# Mutating a nanobody against a Robiginitomaculum toxin

The target is a toxin from Robiginitomaculum sp., or possibly one domain of it: MVLNLKISDYAKSQIKGIADYGRKHWGELQSDEYVNDLFGVLEMLQQYPNAGRLFEYDWAHFVNEKIYLFPNNSHQIFYLVSENAVEIIAIGGSWQLPENVLP

The starting nanobody, numbered sequentially along its chain: QVKLEESGGGSVQTGGSLRLTCAASGRTLSDLAVGWFRQAPGKEREFVSGINWVIDLKGYADSVKGRFTISRDNAKNTVDLQMNSLKPEDTAIYYCAARGLGRLSRKEEDYDYWGQGTQVTVSS

The two are predicted to dock like this:
């Protein structure tokens, strides 16, 4: 049974930023391949929601929720797991502090 | 839960243009990845173009690059395939397909929802 994959509006804007930056700096072909592979990772998390590690910081917008973190290449992916869905809540650069990635 | 319906097929001479539309009901296409596939007589169904709605991430088969353009219309809940500079080799039944939000796939088996297809015929 496959959970639904949800992407928050905040995370969608971050993915768009990654794509726009890559298209400008690396060209459309290379950037679009990278971003499509990123969507493949999100799809993998849908199938294997325990692949990430527990992010141990309580966060004001997600009180009493377990936030998971999955590193992928130059990015880190934050997500929630419910009985019905995997929700991608933020994506940012691996060098960024979570406080600067999470909403 | 999604019903897909293609329109815009027909007959055209070599060098002509057609615009195919995939309309969805039951669910918004913004929650899906959408692909166009085609099947010529006696051949396997092949990927033509696809779009991930989240960021307008688009893909094209090499044989159609530069000639075909995929686009979306959120208000109409449609995906269009503009086909320019058509060749006899483009003659096929064109299918709209959708899958859950994720990567664009070129493999037909990854798509869960299919339209009935629309015939495109390109004469010499």
């Amino acid at each position: 049974m496959v959970l639904n994959l949800k992407i928050s509006d905040y995370a969608k804007s971050q993915i768009k930023g990654i794509a726009d930056y890559g298209r400008k700096h690396w060209g459309e072909l290379q950037s679009d391949e990278y971003v499509n592979d990123l969507f493949g990772v999100l799809e993998m998390l849908q199938q294997y929601p325990n692949a990430g590690r527990l992010f141990e910081y309580d966060w004001a917008h997600f009180v009493n929720e377990k936030i998971y973190l999955f590193p992928n290449n130059s990015h880190q992916i934050f997500y929630l797991v419910s009985e019905n869905a995997v929700e991608i809540i933020a994506i940012g650069g691996s060098w960024q502090l979570p406080e600067n990635v999470l909403p | 839960q999604v019903k897909l319906e293609e329109s815009g097929g027909g007959s055209v001479q070599t060098g002509g243009s057609l615009r195919l539309t995939c309309a969805a009901s039951g669910r918004t296409l913004s929650d899906l990845a959408v692909g166009w596939f085609r099947q010529a007589p006696g051949k396997e169904r092949e990927f033509v173009s696809g779009i991930n709605w989240v960021i307008d991430l688009k893909g094209y088969a090499d044989s159609v690059k530069g000639r075909f353009t995929i686009s979306r219309d959120n208000a109409k809940n449609t995906v269009d395939l503009q086909m320019n500079s058509l060749k006899p080799e483009d003659t096929a039944i064109y299918y709209c397909a959708a899958r859950g939000l994720g990567r664009l796939s070129r493999k037909e088996e990854d798509y869960d929802y299919w339209g009935q297809g629309t015939q495109v015929t390109v004469s010499s």

Every structure and outcome here is a model's prediction, and none comes from an experiment.

## Trial 1: A33S, R103K, L104S

We begin with three mutations. The binder's A33, in CDR1, has no lasting target contact. In CDR3, R103 lies against the toxin's N36, F39 and G40, and L104 makes a backbone hydrogen bond to N36.

Computed binding goes up sharply, and we keep all three. The pose shifts: K103 takes over the bond to N36, S104 hydrogen-bonds to target E33, and S33 stays out of contact. Binder L57 moves from target D32 and N36 to K16 and A19, while R99 loses its salt bridge to target E43. The new fit may explain the gain, but we cannot credit any one mutation.

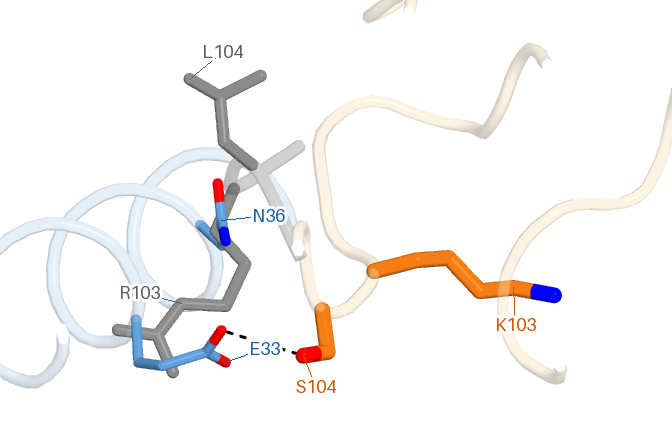
R103K and L104S near target E33 and N36, superimposed, with old side chains gray, new ones orange and target residues blue. Dashes in these pictures mark polar contacts in a single prediction; the text follows the consensus of the predictions, so the two can differ.

## Trial 2: L101R

The binder's L101, in CDR3, now rests on the toxin's F39. We substitute arginine.

The modelled interface deteriorates badly, and no reliable pose emerges. A long, charged side chain may be hard to accommodate beside that aromatic ring.

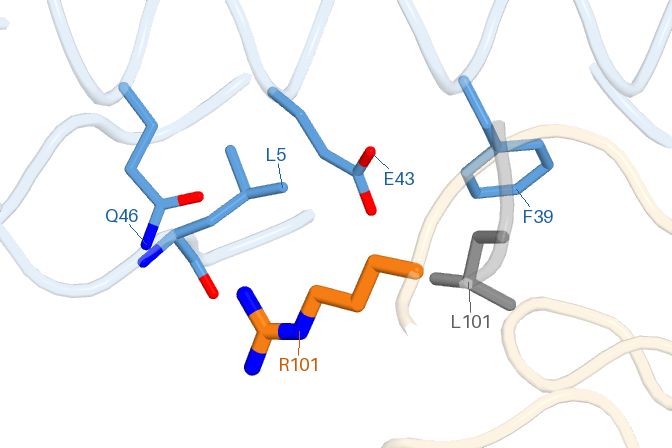
L101R superimposed near target L5, F39, E43 and Q46.

## Trial 3: L101G

Next, the same leucine on target F39 becomes glycine.

This is predicted to be strongly deleterious. G101 only grazes target Q46. Binder R99 regains its salt bridge to E43, but V54 loses target K12, and L57 loses K16 and A19. In this background, the leucine seems to help keep the binder seated.

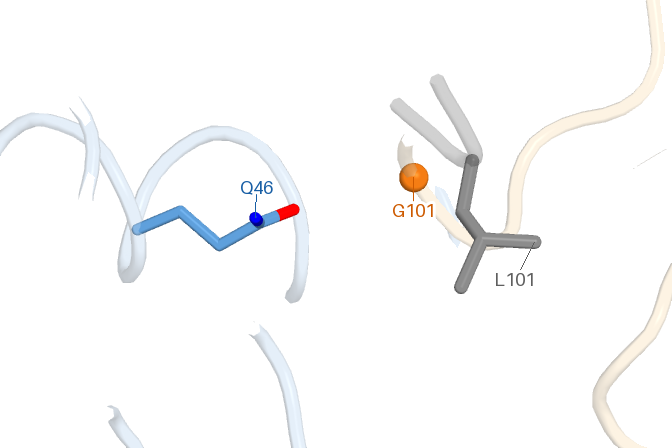
L101G superimposed near target Q46.

## Trial 4: I55K, G102R, S104Y

In CDR2, I55 sits against target K12, I15 and F39. In CDR3, G102 skims target N36, F39, G40 and E43, and S104 bonds to E33.

Together, the mutations are expected to reduce affinity greatly, and the model cannot place the binder with confidence. Lysine may be repelled by the toxin's lysines, or the larger residues at 102 and 104 may not fit.

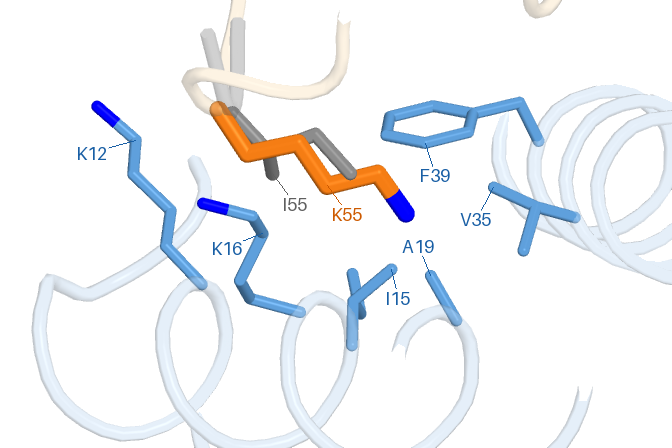
I55K superimposed near target K12, I15, K16, A19, V35 and F39.

## Trial 5: W53L, R99L, K103R

The binder's W53, in CDR2, makes no consistent contact. In CDR3, R99 hydrogen-bonds to target N36, as does the backbone of K103.

The set is predicted to stabilize the complex and becomes the best design so far. Neither new leucine holds a contact, but the restored R103 lies against N36 and forms a salt bridge with target E43. Binder L101 adds contacts with L5 and E43, and S104 with D32, while N52 and I55 ease off F39. The salt bridge is a plausible contributor, though it is not tested alone.

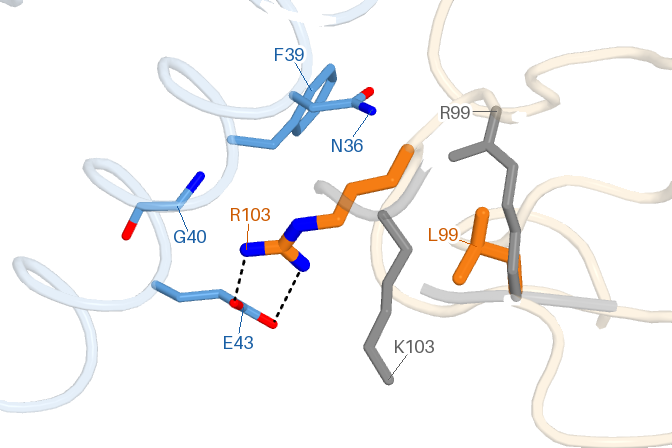
K103R and R99L superimposed near target N36, F39, G40 and E43.

## Trial 6: V54Q, I55Q, G102R

Binder V54 contacts target K12 and F39, I55 contacts K12, I15 and K16, and G102 brushes N36 and F39.

Computed binding falls steeply, leaving no dependable pose. Glutamines probably suit this surface poorly, since even its lysines offer nonpolar stems for packing. Arginine at 102 could also be responsible.

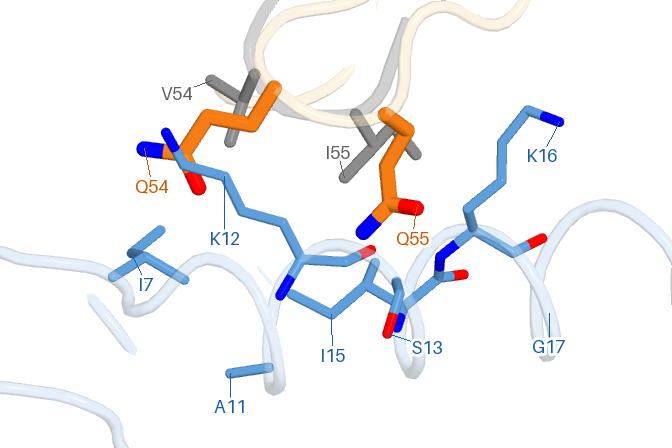
I55Q and V54Q superimposed near target I7, A11, K12, S13, I15, K16 and G17.

## Trial 7: N52S, K58T, S104L

In CDR2, N52 grazes target F39, and K58 makes a backbone hydrogen bond to target R23. S104 touches target D32 and bonds through its backbone to N36.

The combination is predicted to be neutral, and we do not carry it forward. S52 has no lasting contact, binder I55 regains F39, and both backbone bonds survive. Such bonds need no particular side chain, which may explain the tolerance.

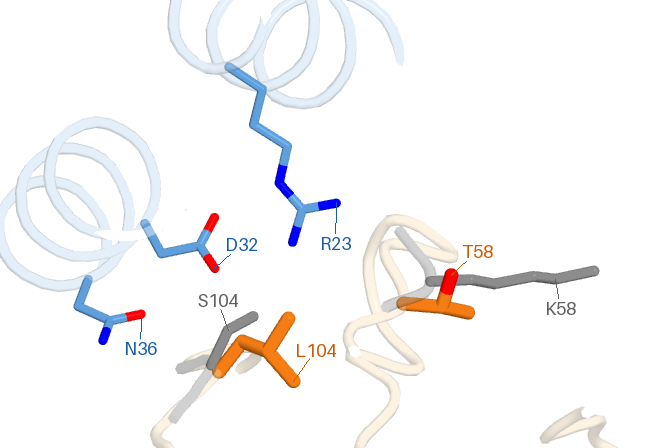
S104L and K58T with target R23, D32 and N36.

## Trial 8: N52H, G59A, S104N

Again we change N52, beside target F39, and S104, at D32 and N36. With them goes G59 in CDR2, which lightly touches target R23 and E28.

The modelled interface deteriorates markedly. H52 settles against F39, A59 still grazes R23, and N104 keeps the backbone bond. However, binder L101 loses L5 and F39, and R103 no longer rests on N36. Perhaps histidine gains its contact at the expense of CDR3.

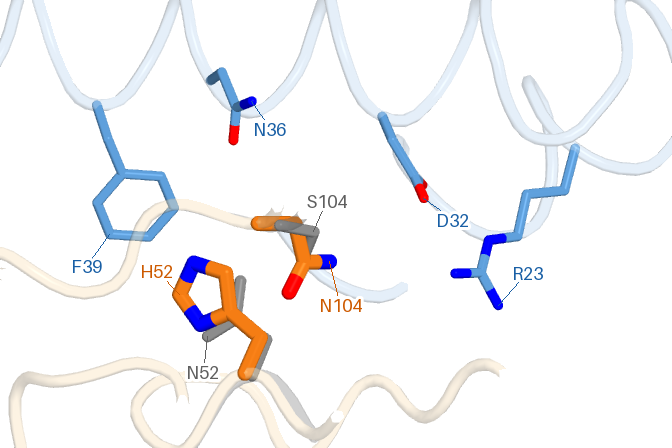
S104N and N52H with target R23, D32, N36 and F39.

## Trial 9: I55V

Binder I55 nestles against target K12, I15 and K16. Valine removes a single carbon.

Computed binding goes down. V55 keeps K12 and I15 but loses K16, suggesting that this site rewards reach as well as hydrophobicity.

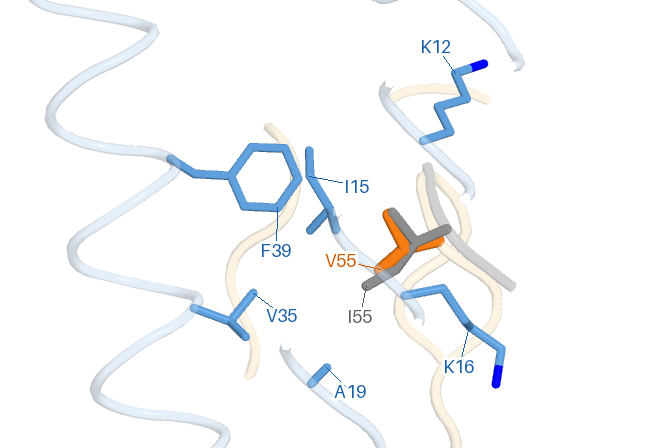
I55V with target K12, I15, K16, A19, V35 and F39.

## Trial 10: V54I, I55Q, L101G

Here we change V54, on target K12 and F39; I55, on K12, I15 and K16; and L101, on L5, F39 and E43.

The trio is predicted to destabilize the complex severely, and its pose is uncertain. Another polar residue at 55 makes that position a suspect, although the other two mutations cloud the picture.

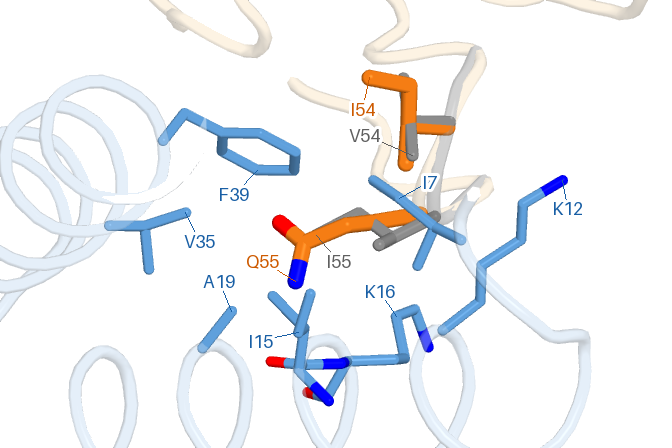
I55Q and V54I superimposed near target I7, K12, I15, K16, A19, V35 and F39.

## Trial 11: V54Y, L57F, K58V

All three sit in CDR2. V54 touches target K12 and F39, L57 lies across K16, A19 and R23, and the K58 backbone bonds to R23.

We see a drop in computed binding. Y54 keeps the valine's partners, F57 trades K16 for D20, and V58 loses the hydrogen bond. Binder I55 also comes away from K12 and I15, so the bulky rings may be propping the loop off the surface.

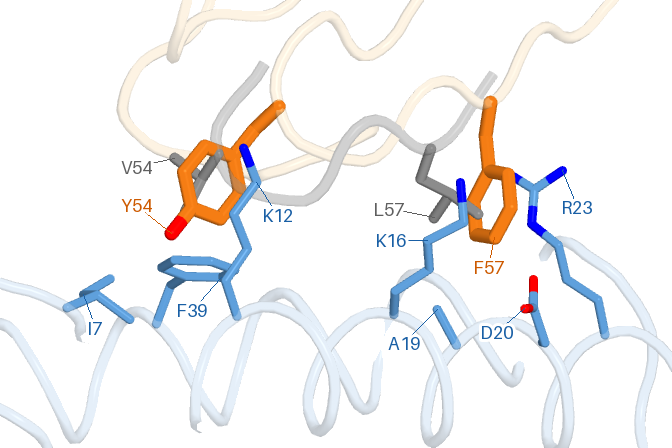
L57F and V54Y with target I7, K12, K16, A19, D20, R23 and F39.

## Trial 12: L57R, L101V, S104G

Binder L57 covers target K16, A19 and R23. L101 meets L5, F39 and E43, and S104 meets D32 and N36.

These mutations are expected to reduce affinity substantially, and no trustworthy pose results. Arginine between the toxin's K16 and R23 would crowd positive charges together, though either CDR3 mutation may contribute.

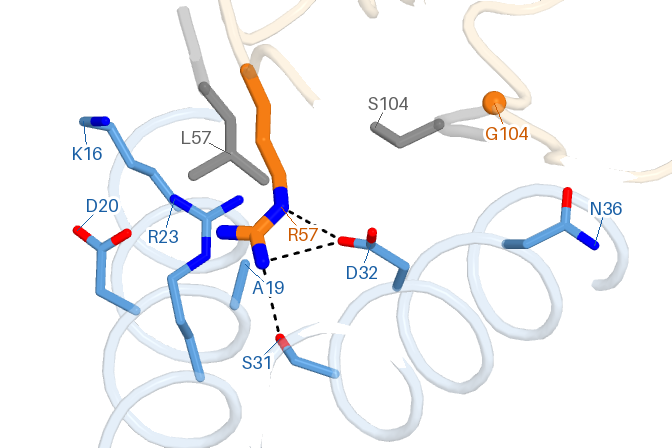
L57R and S104G with target K16, A19, D20, R23, S31, D32 and N36.

## Trial 13: V54D

Now V54 alone, against target K12 and F39, becomes aspartate.

The prediction is strongly deleterious, with no well-defined pose. Aspartate could in principle pair with K12, but stripping water from a charge beside F39 probably costs more than that would return.

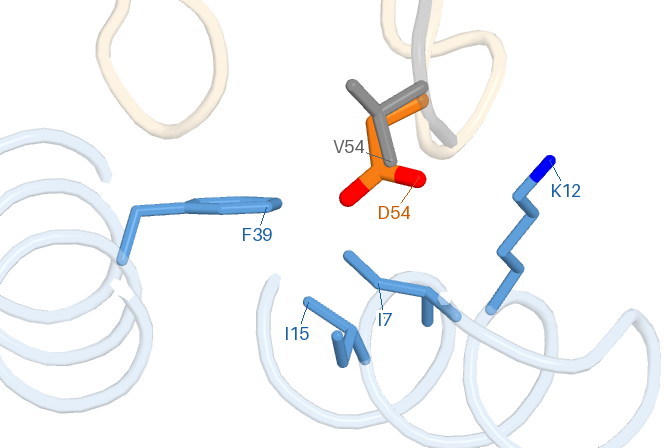
V54D superimposed near target I7, K12, I15 and F39.

## Trial 14: L57V, S104N, R106D

L57 rests on target K16, A19 and R23, and S104 on D32 and N36. Further along CDR3, R106 forms a salt bridge with target E28.

Computed binding goes down a long way. N104 keeps its backbone bond, but V57 only skims the leucine's partners, and D106 has no lasting contact. Thinner packing and the missing salt bridge could both matter.

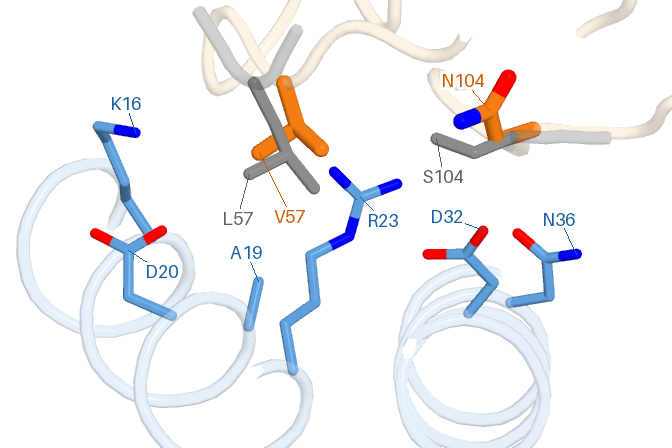
L57V and S104N with target K16, A19, D20, R23, D32 and N36.

## Trial 15: L101G

We return to L101G alone, now in the design from trial 5, where the leucine contacts target L5, F39 and E43.

The mutation is expected to enhance affinity, and this becomes the best design so far. G101 only brushes F39 and E43. Binder R106 lies more closely against target E28, while V54 loses K12, L57 loses K16, and S104 loses D32.

These contacts do not readily explain the gain. The background differs from trial 3 by W53L, R99L and K103R, so perhaps, with R103 holding E43, the loop can spare the leucine and benefit from glycine's flexibility.

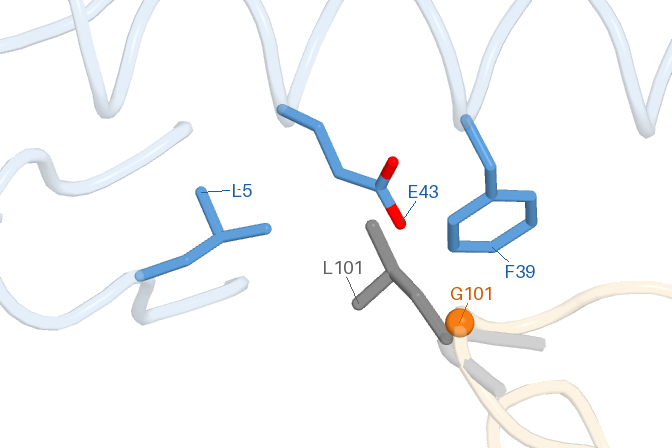
L101G with target L5, F39 and E43.

## Trial 16: R106E

Binder R106 both lies against target E28 and pairs with its charge. We substitute glutamate.

The swap is predicted to destabilize the complex. E106 puts a negative charge next to E28, and a new salt bridge from binder K65 to E28 apparently cannot compensate.

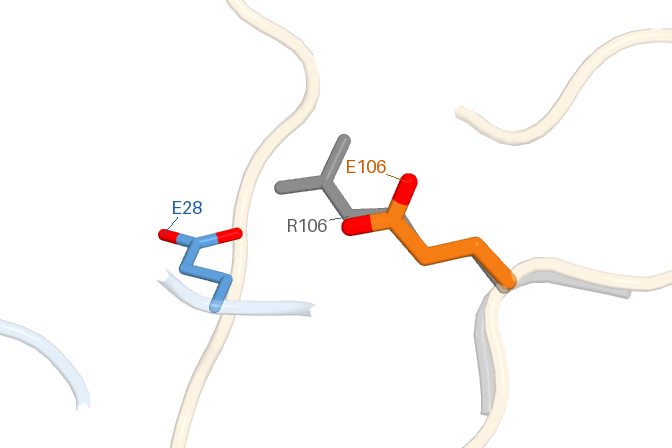
R106E with target E28.

## Trial 17: S104L

The binder's S104 makes its backbone hydrogen bond to target N36. We restore the original leucine.

The modelled interface deteriorates. The bond persists, and binder I55, L57 and K65 gain contacts with F39, K16 and E28 respectively, but R106 fits less closely against E28. The contacts give no clear explanation, though a small side chain may let CDR3 sit better in this background.

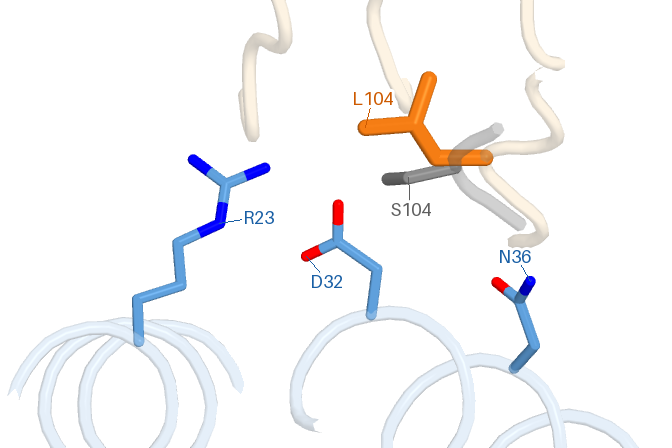
S104L with target R23, D32 and N36.

## What this target wants

The best design overall comes from trial 15 and carries A33S, W53L, R99L, L101G and L104S. Its computed binding is far above the start, and the model is confident in its interface.

Its sequence is: QVKLEESGGGSVQTGGSLRLTCAASGRTLSDLSVGWFRQAPGKEREFVSGINLVIDLKGYADSVKGRFTISRDNAKNTVDLQMNSLKPEDTAIYYCAALGGGRSSRKEEDYDYWGQGTQVTVSS

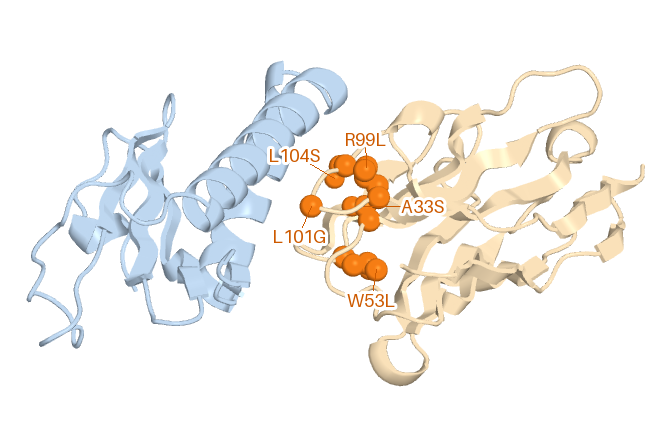
The whole final complex, with the target pale blue, the binder pale orange and side chains that differ from the start as orange spheres.

The predictions favor aliphatic side chains in CDR2, against the toxin's helices: V54 on target F39, I55 on K12, I15 and K16, and L57 on A19 and R23. In CDR3, they favor two arginines, R103 for target E43 and R106 for E28. Backbone hydrogen bonds from binder K58 to R23 and from S104 to N36 complete the interface, with serine preferred over leucine at 104. Glycine is favored at 101, but only after the mutations of trial 5.

The clearest things to avoid are a negative charge at 54 or 106, a shorter side chain at 55, and arginine at 101. Polar residues at 55, aromatics at 54 and 57, arginine or valine at 57, and arginine at 102 also look unfavorable, though they appear only alongside other mutations.